# Nanobody substitutions against an antibiotic biosynthesis monooxygenase

The target is an antibiotic biosynthesis monooxygenase from Hyphomonadaceae, or possibly one domain of it.

Target sequence: MSPFYLFAEISPKPEHFEEARDAVMSIVQQTRDEPGCERFDLFENEAEHRLYLFEEWRDQADLDAHYEKPYTAEVFSKYENWLLRAPAVSKMQKRA

Starting nanobody, numbered sequentially along the chain: EVQLVESGGGLVQAGGSLRLSCVASGIKLRFSETAWYRQPPGNERDWVATIQLSITEYADSVKGRFTVSRDNAKNTLYLQMNSLEPEDTATYYCWDQLREIWGQGTLVTVSS

Predicted complex (target, then binder):
């Protein structure tokens, strides 16, 4: 069974960029340790105030469980006031 | 099992208002990107409005008249429709983007 992939573009308000980055940084290791998390990579373009996540999950149930983790919920709660626009999330399958 | 169930549709006069509900089970809407779409008779589904976190977006044709919102305690998505026009007649569907699931739809008919 092929895992599925997520690409997320996160656009923090410039005045909250470092806070938004630090919030997701604080959960990277915990997320990588979750069952079914095969990849959780954070990227930044500081000049554009943009953050990106490239994720690989075994199945939807494991991703759903991730969203229920207290540390994940805390990041989303902070993001409600820190973003210029909603995160752009693409669900992808690997072709090559 | 993940399920979305819409309600609140009906017949309403032009200029009137309706409030649609979409109750979710098997998922929590609190952090989901969720949306309303509508399908006019004989046409394709058109995007209406999206909510994720506290951020909302609207199709140009409904801006200022429709409001999307979410009640986390009831796990319910709402669409408040004001100043309804006959062109708003459609079956309205809620949609969860990540899980790619639709509700069954609720019919809204706006008479002139």
């Amino acid at each position: 069974m092929s895992p599925f992939y997520l690409f997320a573009e996160i656009s923090p308000k410039p005045e909250h960029f470092e806070e938004a980055r630090d919030a997701v940084m604080s959960i990277v290791q915990q997320t990588r340790d979750e069952p079914g998390c095969e990849r959780f990579d954070l990227f930044e373009n500081e000049a554009e105030h943009r953050l990106y996540l490239f994720e690989e999950w075994r199945d939807q149930a494991d991703l759903d469980a991730h969203y229920e983790k207290p540390y994940t919920a805390e990041v989303f709660s902070k993001y409600e006031n820190w973003l210029l626009r909603a995160p752009a999330v693409s669900k992808m399958q690997k072709r090559a | 099992e993940v399920q979305l169930v819409e309600s609140g549709g009906g017949l309403v006069q032009a200029g009137g208002s309706l409030r649609l509900s979409c109750v979710a089970s098997g998922i929590k809407l609190r952090f989901s990107e969720t949306a309303w779409y509508r399908q006019p008779p004989g046409n394709e589904r058109d995007w209406v409005a999206t909510i994720q976190l506290s951020i909302t977006e609207y199709a140009d044709s409904v801006k200022g008249r429709f409001t999307v919102s979410r009640d986390n305690a009831k796990n319910t998505l709402y669409l408040q429709m004001n100043s309804l026009e006959p062109e708003d007649t459609a079956t309205y569907y809620c949609w969860d983007q990540l899980r790619e699931i639709w509700g069954q739809g609720t019919l809204v008919t706006v008479s002139s």

All structures here are predicted, and every verdict on binding is computed from them rather than measured.

## The binder's three loops

Problem: The starting nanobody is the reference until a variant outranks it. How does Leu53Gly/Leu98Met, in CDR2 and CDR3, compare?

Solution: It ranks far worse. Binder Leu53 normally rests against target Phe76 and Glu80, while Leu98 meets target Leu63 and Tyr67 and hydrogen-bonds through its backbone to Lys91. Glycine removes a side chain and methionine adds flexibility, but the variant has no reliable docking geometry to show which matters.

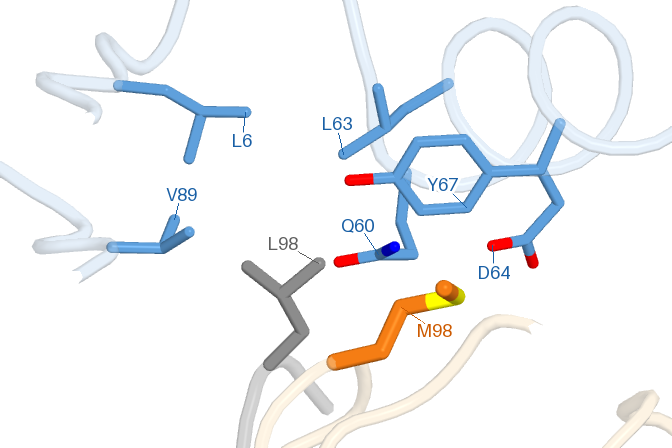
Leu98Met, overlaid on the reference pose near target Leu63 and Tyr67, with the old side chain gray, the new one orange and target residues blue. Each close-up shows one of several predicted models, with close polar atoms joined by dashes; a bond that most other predictions lack is treated as absent in the text.

Problem: What about Phe31Tyr/Leu53Phe/Ile55Asp, across CDR1 and CDR2?

Solution: The calculation strongly disfavors it and cannot place the binder with confidence. Binder Phe31, which lies against helical target residues Ala73 and Phe76, gains a hydroxyl. Position 53 grows, and Ile55, beside target Arg85 and Ala86, becomes charged. Any of these might disrupt nonpolar packing.

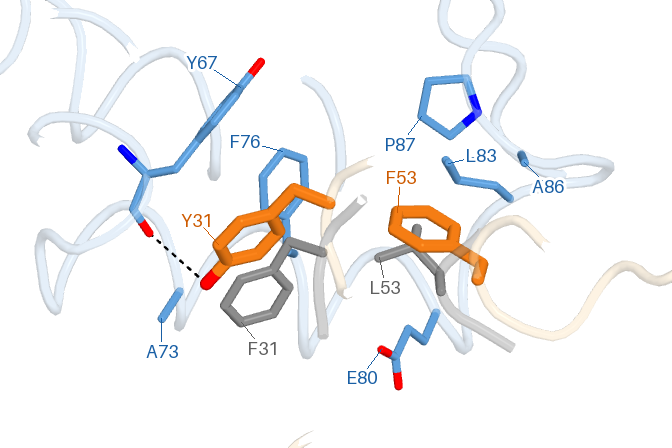
Leu53Phe and Phe31Tyr near target Ala73, Phe76 and Glu80.

Problem: Does Leu98Ile alone make a difference?

Solution: It ranks about the same and is not kept. Isoleucine loses target Leu63 but preserves the Tyr67 contact and the backbone bond to Lys91, which apparently suffices here.

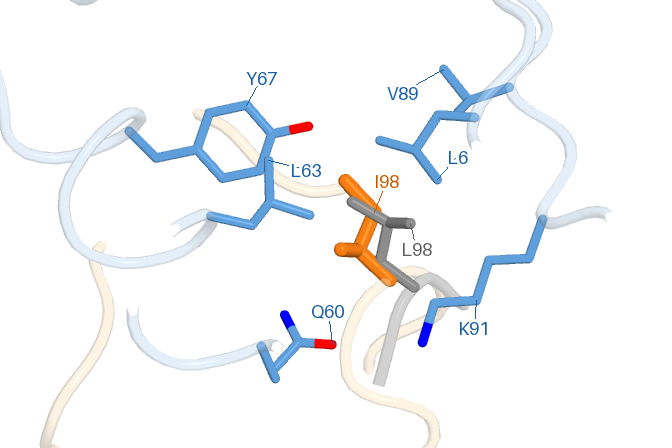
Leu98Ile beside target Leu63, Tyr67 and Lys91.

Problem: And Leu98Phe?

Solution: This substitution is expected to hurt badly. No dependable pose emerges, so the cause is uncertain, but a rigid ring may not fit where leucine sits against target Leu63 and Tyr67.

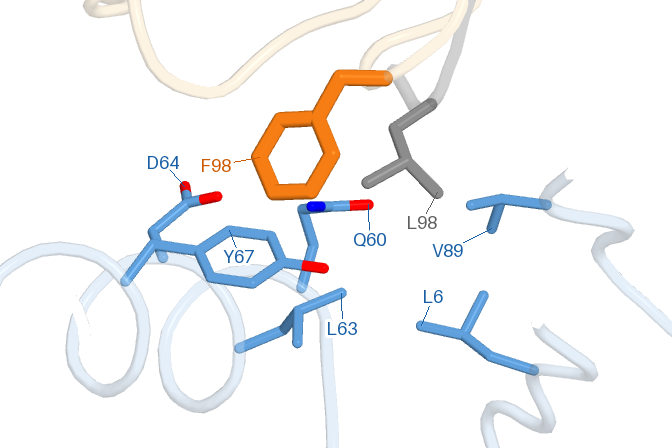
Leu98Phe beside target Leu63 and Tyr67.

Problem: How does Leu53Ile/Ser54Asp/Leu98Gln fare?

Solution: It ranks far worse, with its placement unresolved. Binder Ser54 only grazes target Glu80, and aspartate there could repel that acid. Glutamine also makes position 98 polar, and isoleucine reshapes position 53, so the blame cannot be assigned.

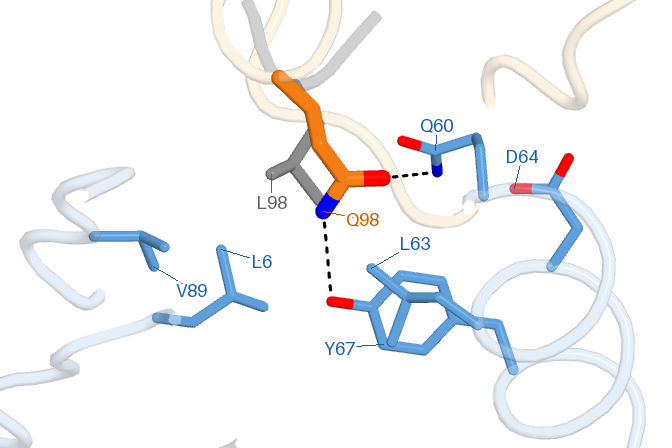
Leu98Gln near target Leu63, Asp64 and Tyr67.

Problem: What follows from Gln52Ala/Ile55Phe/Arg99His, in CDR2 and CDR3?

Solution: The variant ranks better and becomes the reference. Binder Phe55 extends isoleucine's contact with target Arg85 and Ala86 to Leu83 and Leu84, while Ala52 largely withdraws from Ala86. His99 still touches target Gln60, but replaces arginine's salt bridge to Asp64 with packing and a hydrogen bond. Binder Phe31 also reaches target Tyr67. Broader coverage of the target loop is a plausible benefit, though this round cannot separate the substitutions.

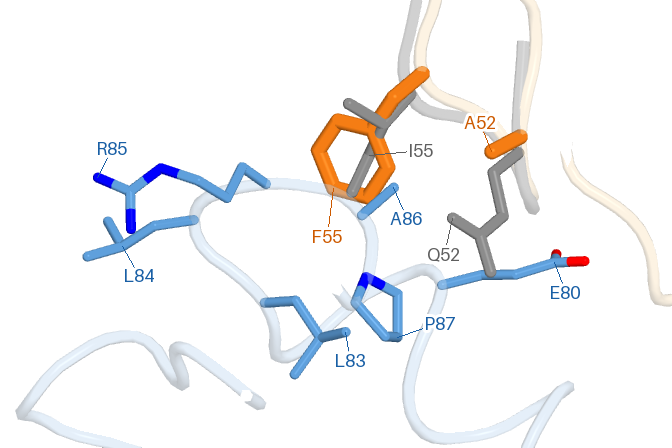
Ile55Phe and Gln52Ala along target Leu83, Leu84, Arg85 and Ala86.

Problem: Does reversing a CDR1 charge with Glu33Lys matter?

Solution: The ranking is essentially unchanged, and Glu33 stays. Neither side chain touches the target consistently, which probably explains the indifference.

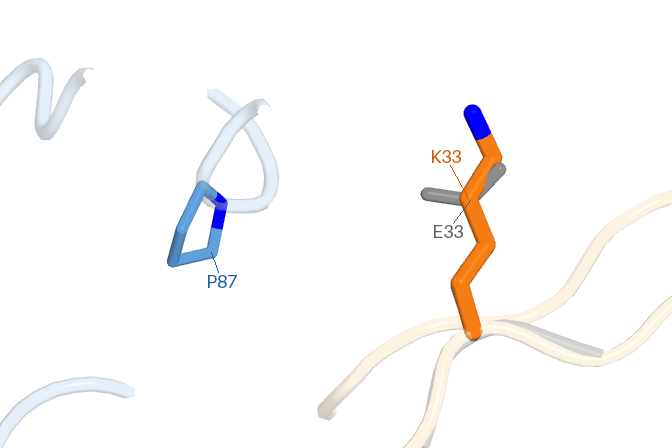
Glu33Lys with target Pro87.

## The target's strand and neighboring loop

Problem: What does Ser54Asn/Gln97Trp do in CDR2 and CDR3?

Solution: The calculation favors it, and the reference takes both substitutions. Binder Ser54 by now hydrogen-bonds to the backbone of target Glu80; asparagine keeps that bond and adds packing. Trp97 gives up glutamine's bond to the target Val89 backbone, lies against Val89 and Lys91, and bonds to Lys91 through its own backbone. A broad ring plausibly suits valine and lysine's hydrocarbon stem, but either substitution could supply the gain.

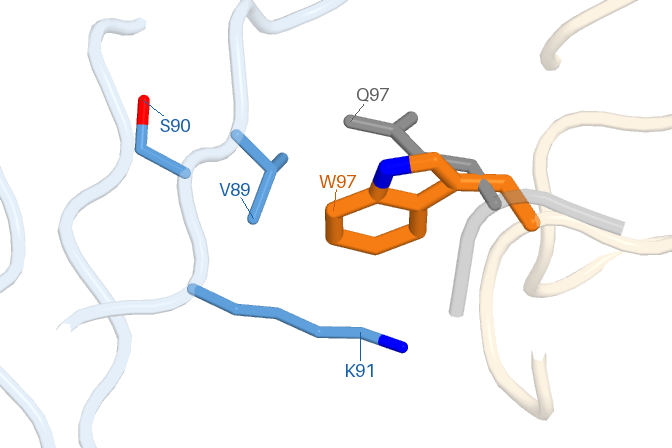
Gln97Trp against target Val89, Ser90 and Lys91.

Problem: How does Leu98Ile behave in this new setting?

Solution: This time it ranks worse. Isoleucine keeps the backbone bond to target Lys91 but packs against Leu63 and Lys91 instead of Tyr67. Binder Lys28 loses its salt bridge to target Glu68, while binder Arg30 gains one to Glu80. Isoleucine held onto Tyr67 when it was tolerated, so that contact may be the difference. A neutral substitution need not stay neutral once its neighbors change.

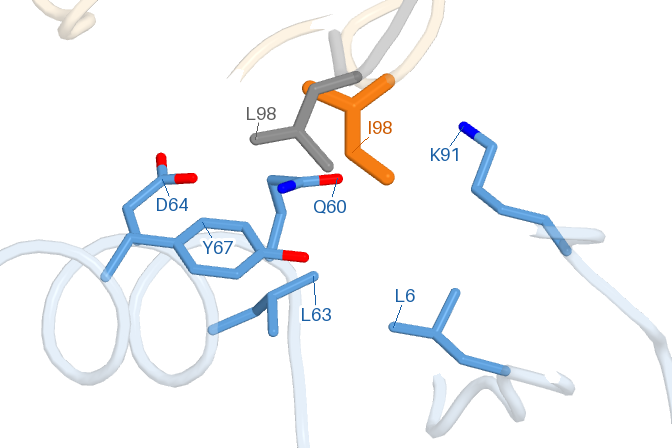
Leu98Ile among target Leu63, Tyr67 and Lys91.

Problem: What happens with the reversion Phe55Ile?

Solution: It is expected to hurt. Isoleucine touches target Leu83, Arg85 and Ala86 but misses Leu84, and binder Asn54 loses its bond to the Glu80 backbone. This isolates a benefit of Phe55, whose ring may both cover the loop and steady its neighbor.

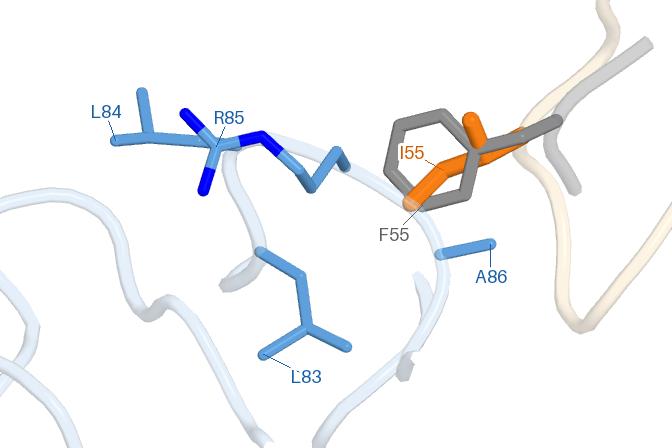
Phe55Ile along target Leu83 through Ala86.

Problem: Where does Leu53Gly/Phe55Leu land?

Solution: Far below the reference, with no trustworthy pose. Binder Leu53 has been touching target Phe76, Tyr79 and Glu80, and Phe55 the adjoining loop. Shrinking both probably strips CDR2 of much of its nonpolar support.

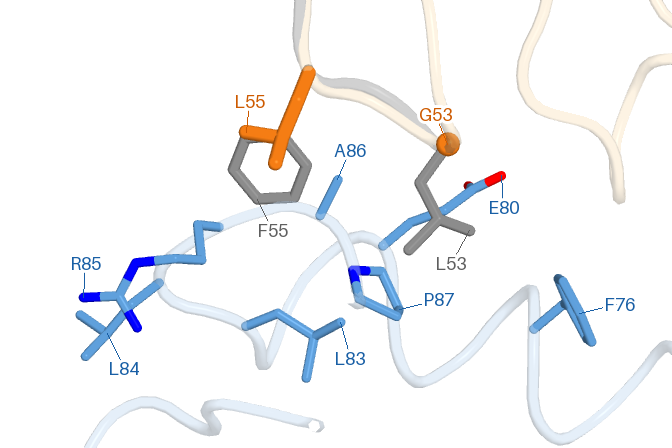
Phe55Leu and Leu53Gly, overlaid on the reference pose near target Phe76, Glu80 and Leu83 through Ala86.

Problem: And if the pair is Asn54Ser/Phe55Leu?

Solution: This too is strongly disfavored. Binder Ser54 keeps the bond to the target Glu80 backbone but loses the packing. Leu55 retains Arg85 and Ala86 without reaching Leu83 or Leu84. Binder Trp97 also loses its backbone bond to target Lys91, suggesting that the combined change loosens the interface beyond CDR2.

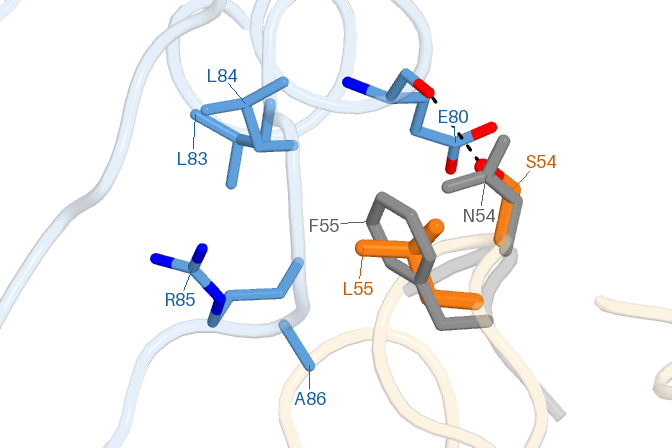
Phe55Leu and Asn54Ser near target Glu80 and Leu83 through Ala86.

Problem: What is the effect of Trp97Gly?

Solution: It ranks worse. Glycine makes no lasting contact, giving up the packing on target Val89 and Lys91 along with the backbone bond. Binder Glu100 also loses a salt bridge to Lys91. Tryptophan thus seems to hold CDR3 against the strand, although this comparison does not establish its advantage over the original glutamine.

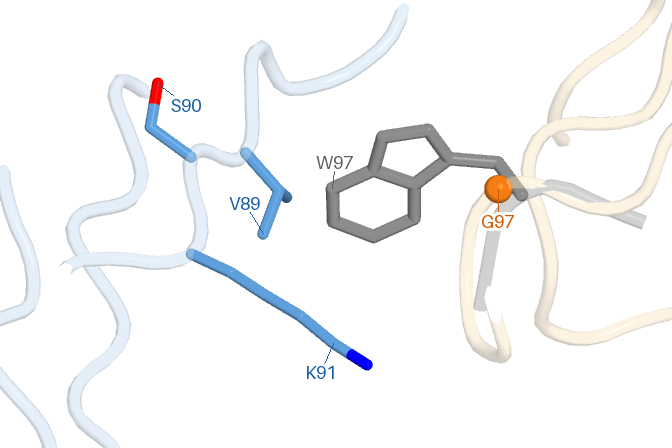
Trp97Gly beside target Val89, Ser90 and Lys91.

## The target's helical surface

Problem: How does Phe31Leu in CDR1 compare?

Solution: It is expected to hurt substantially. Leucine still meets target Tyr67 and Phe76 but no longer Ala73. Binder Lys28 also comes away from target Glu68, and binder Arg30 loses its hydrogen bond to Ser77. Hydrophobicity alone appears insufficient; the ring's size and shape probably position the whole loop.

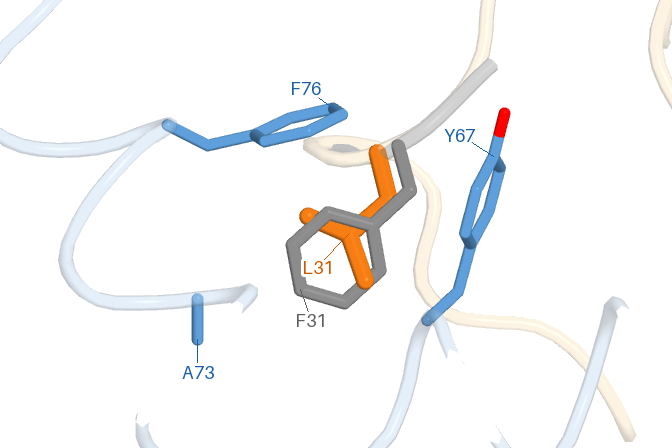
Phe31Leu among target Tyr67, Ala73 and Phe76.

Problem: What comes of Leu53Gln/Phe55Leu/Leu98Phe?

Solution: The variant ranks far worse and yields no convincing complex. It puts a polar group where binder Leu53 meets target Phe76, removes the ring at 55, and adds one at 98 beside target Tyr67. Leu98Phe was damaging alone earlier and may be again, but the individual effects are unresolved.

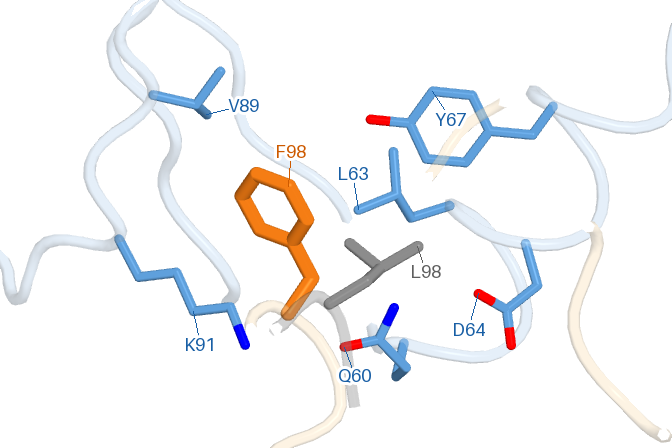
Leu98Phe, overlaid on the reference pose near target Leu63, Tyr67 and Lys91.

Problem: What does Arg30Asn do in CDR1?

Solution: The calculation disfavors it. Binder Arg30 hydrogen-bonds to target Ser77, whereas asparagine finds no stable partner, probably because it is too short.

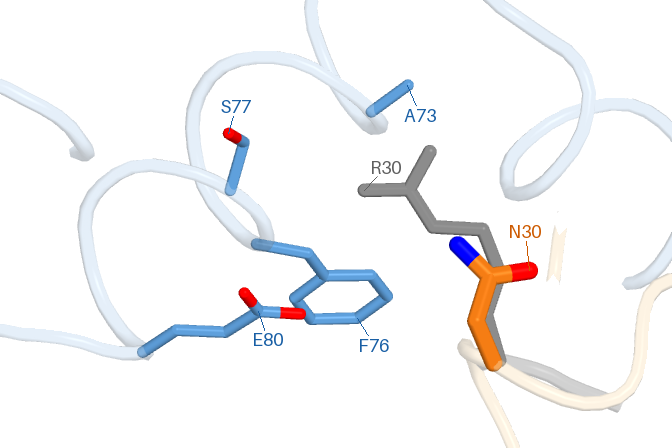
Arg30Asn near target Phe76, Ser77 and Glu80.

Problem: And Arg30Tyr?

Solution: It ranks better and becomes the reference. In place of the bond to target Ser77, tyrosine packs against Phe76 and Glu80 and hydrogen-bonds to both Glu80 and the Phe76 backbone. Reach, a flat ring and a polar tip together appear to suit this helix better than arginine's charge.

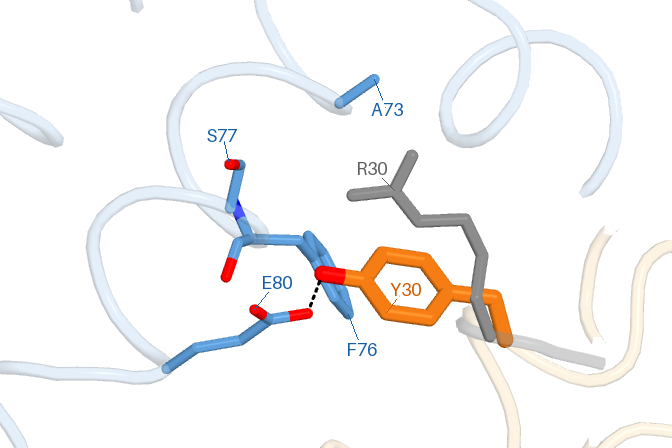
Arg30Tyr near target Phe76, Ser77 and Glu80.

## The whole interface

The best design carries Arg30Tyr/Gln52Ala/Ser54Asn/Ile55Phe/Gln97Trp/Arg99His. It ranks far better than the start, with a confidently predicted interface.

Final sequence: EVQLVESGGGLVQAGGSLRLSCVASGIKLYFSETAWYRQPPGNERDWVATIALNFTEYADSVKGRFTVSRDNAKNTLYLQMNSLEPEDTATYYCWDWLHEIWGQGTLVTVSS

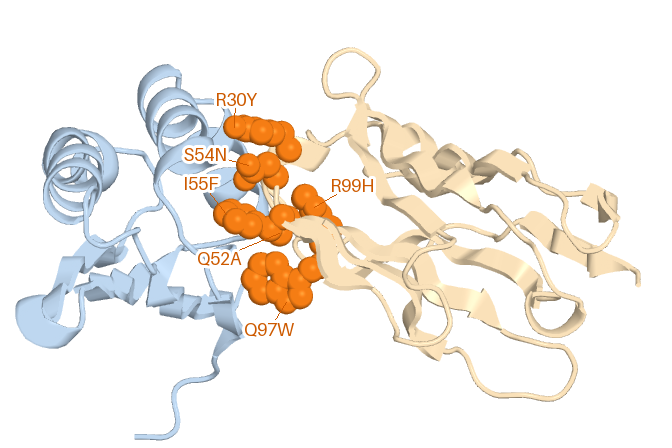
The final complex, with the target pale blue, the binder pale orange and side chains that differ from the start as orange spheres.

The predictions favor aromatic side chains spread across this target. Binder Tyr30 combines packing and hydrogen bonding at target Phe76 and Glu80, while binder Phe31 covers Tyr67, Ala73 and Phe76. Binder Phe55 spans the target loop from Leu83 to Ala86, and binder Trp97 lies along the strand from Val89 to Lys91.

Between these rings, the calculation prefers leucine at binder position 98, against target Tyr67. Leucine also looks safest at 53, against target Phe76, although it was never replaced alone. Polar support comes from binder Asn54, His99 and Glu100, paired respectively with target Glu80, Asp64 and Lys91, though their separate contributions are untested.

The predictions argue against smaller side chains at 31, 55 and 97, short asparagine at 30, and phenylalanine at 98, where even isoleucine depends on its surroundings. Reversing the charge at 33, which makes no consistent contact, offers no expected gain.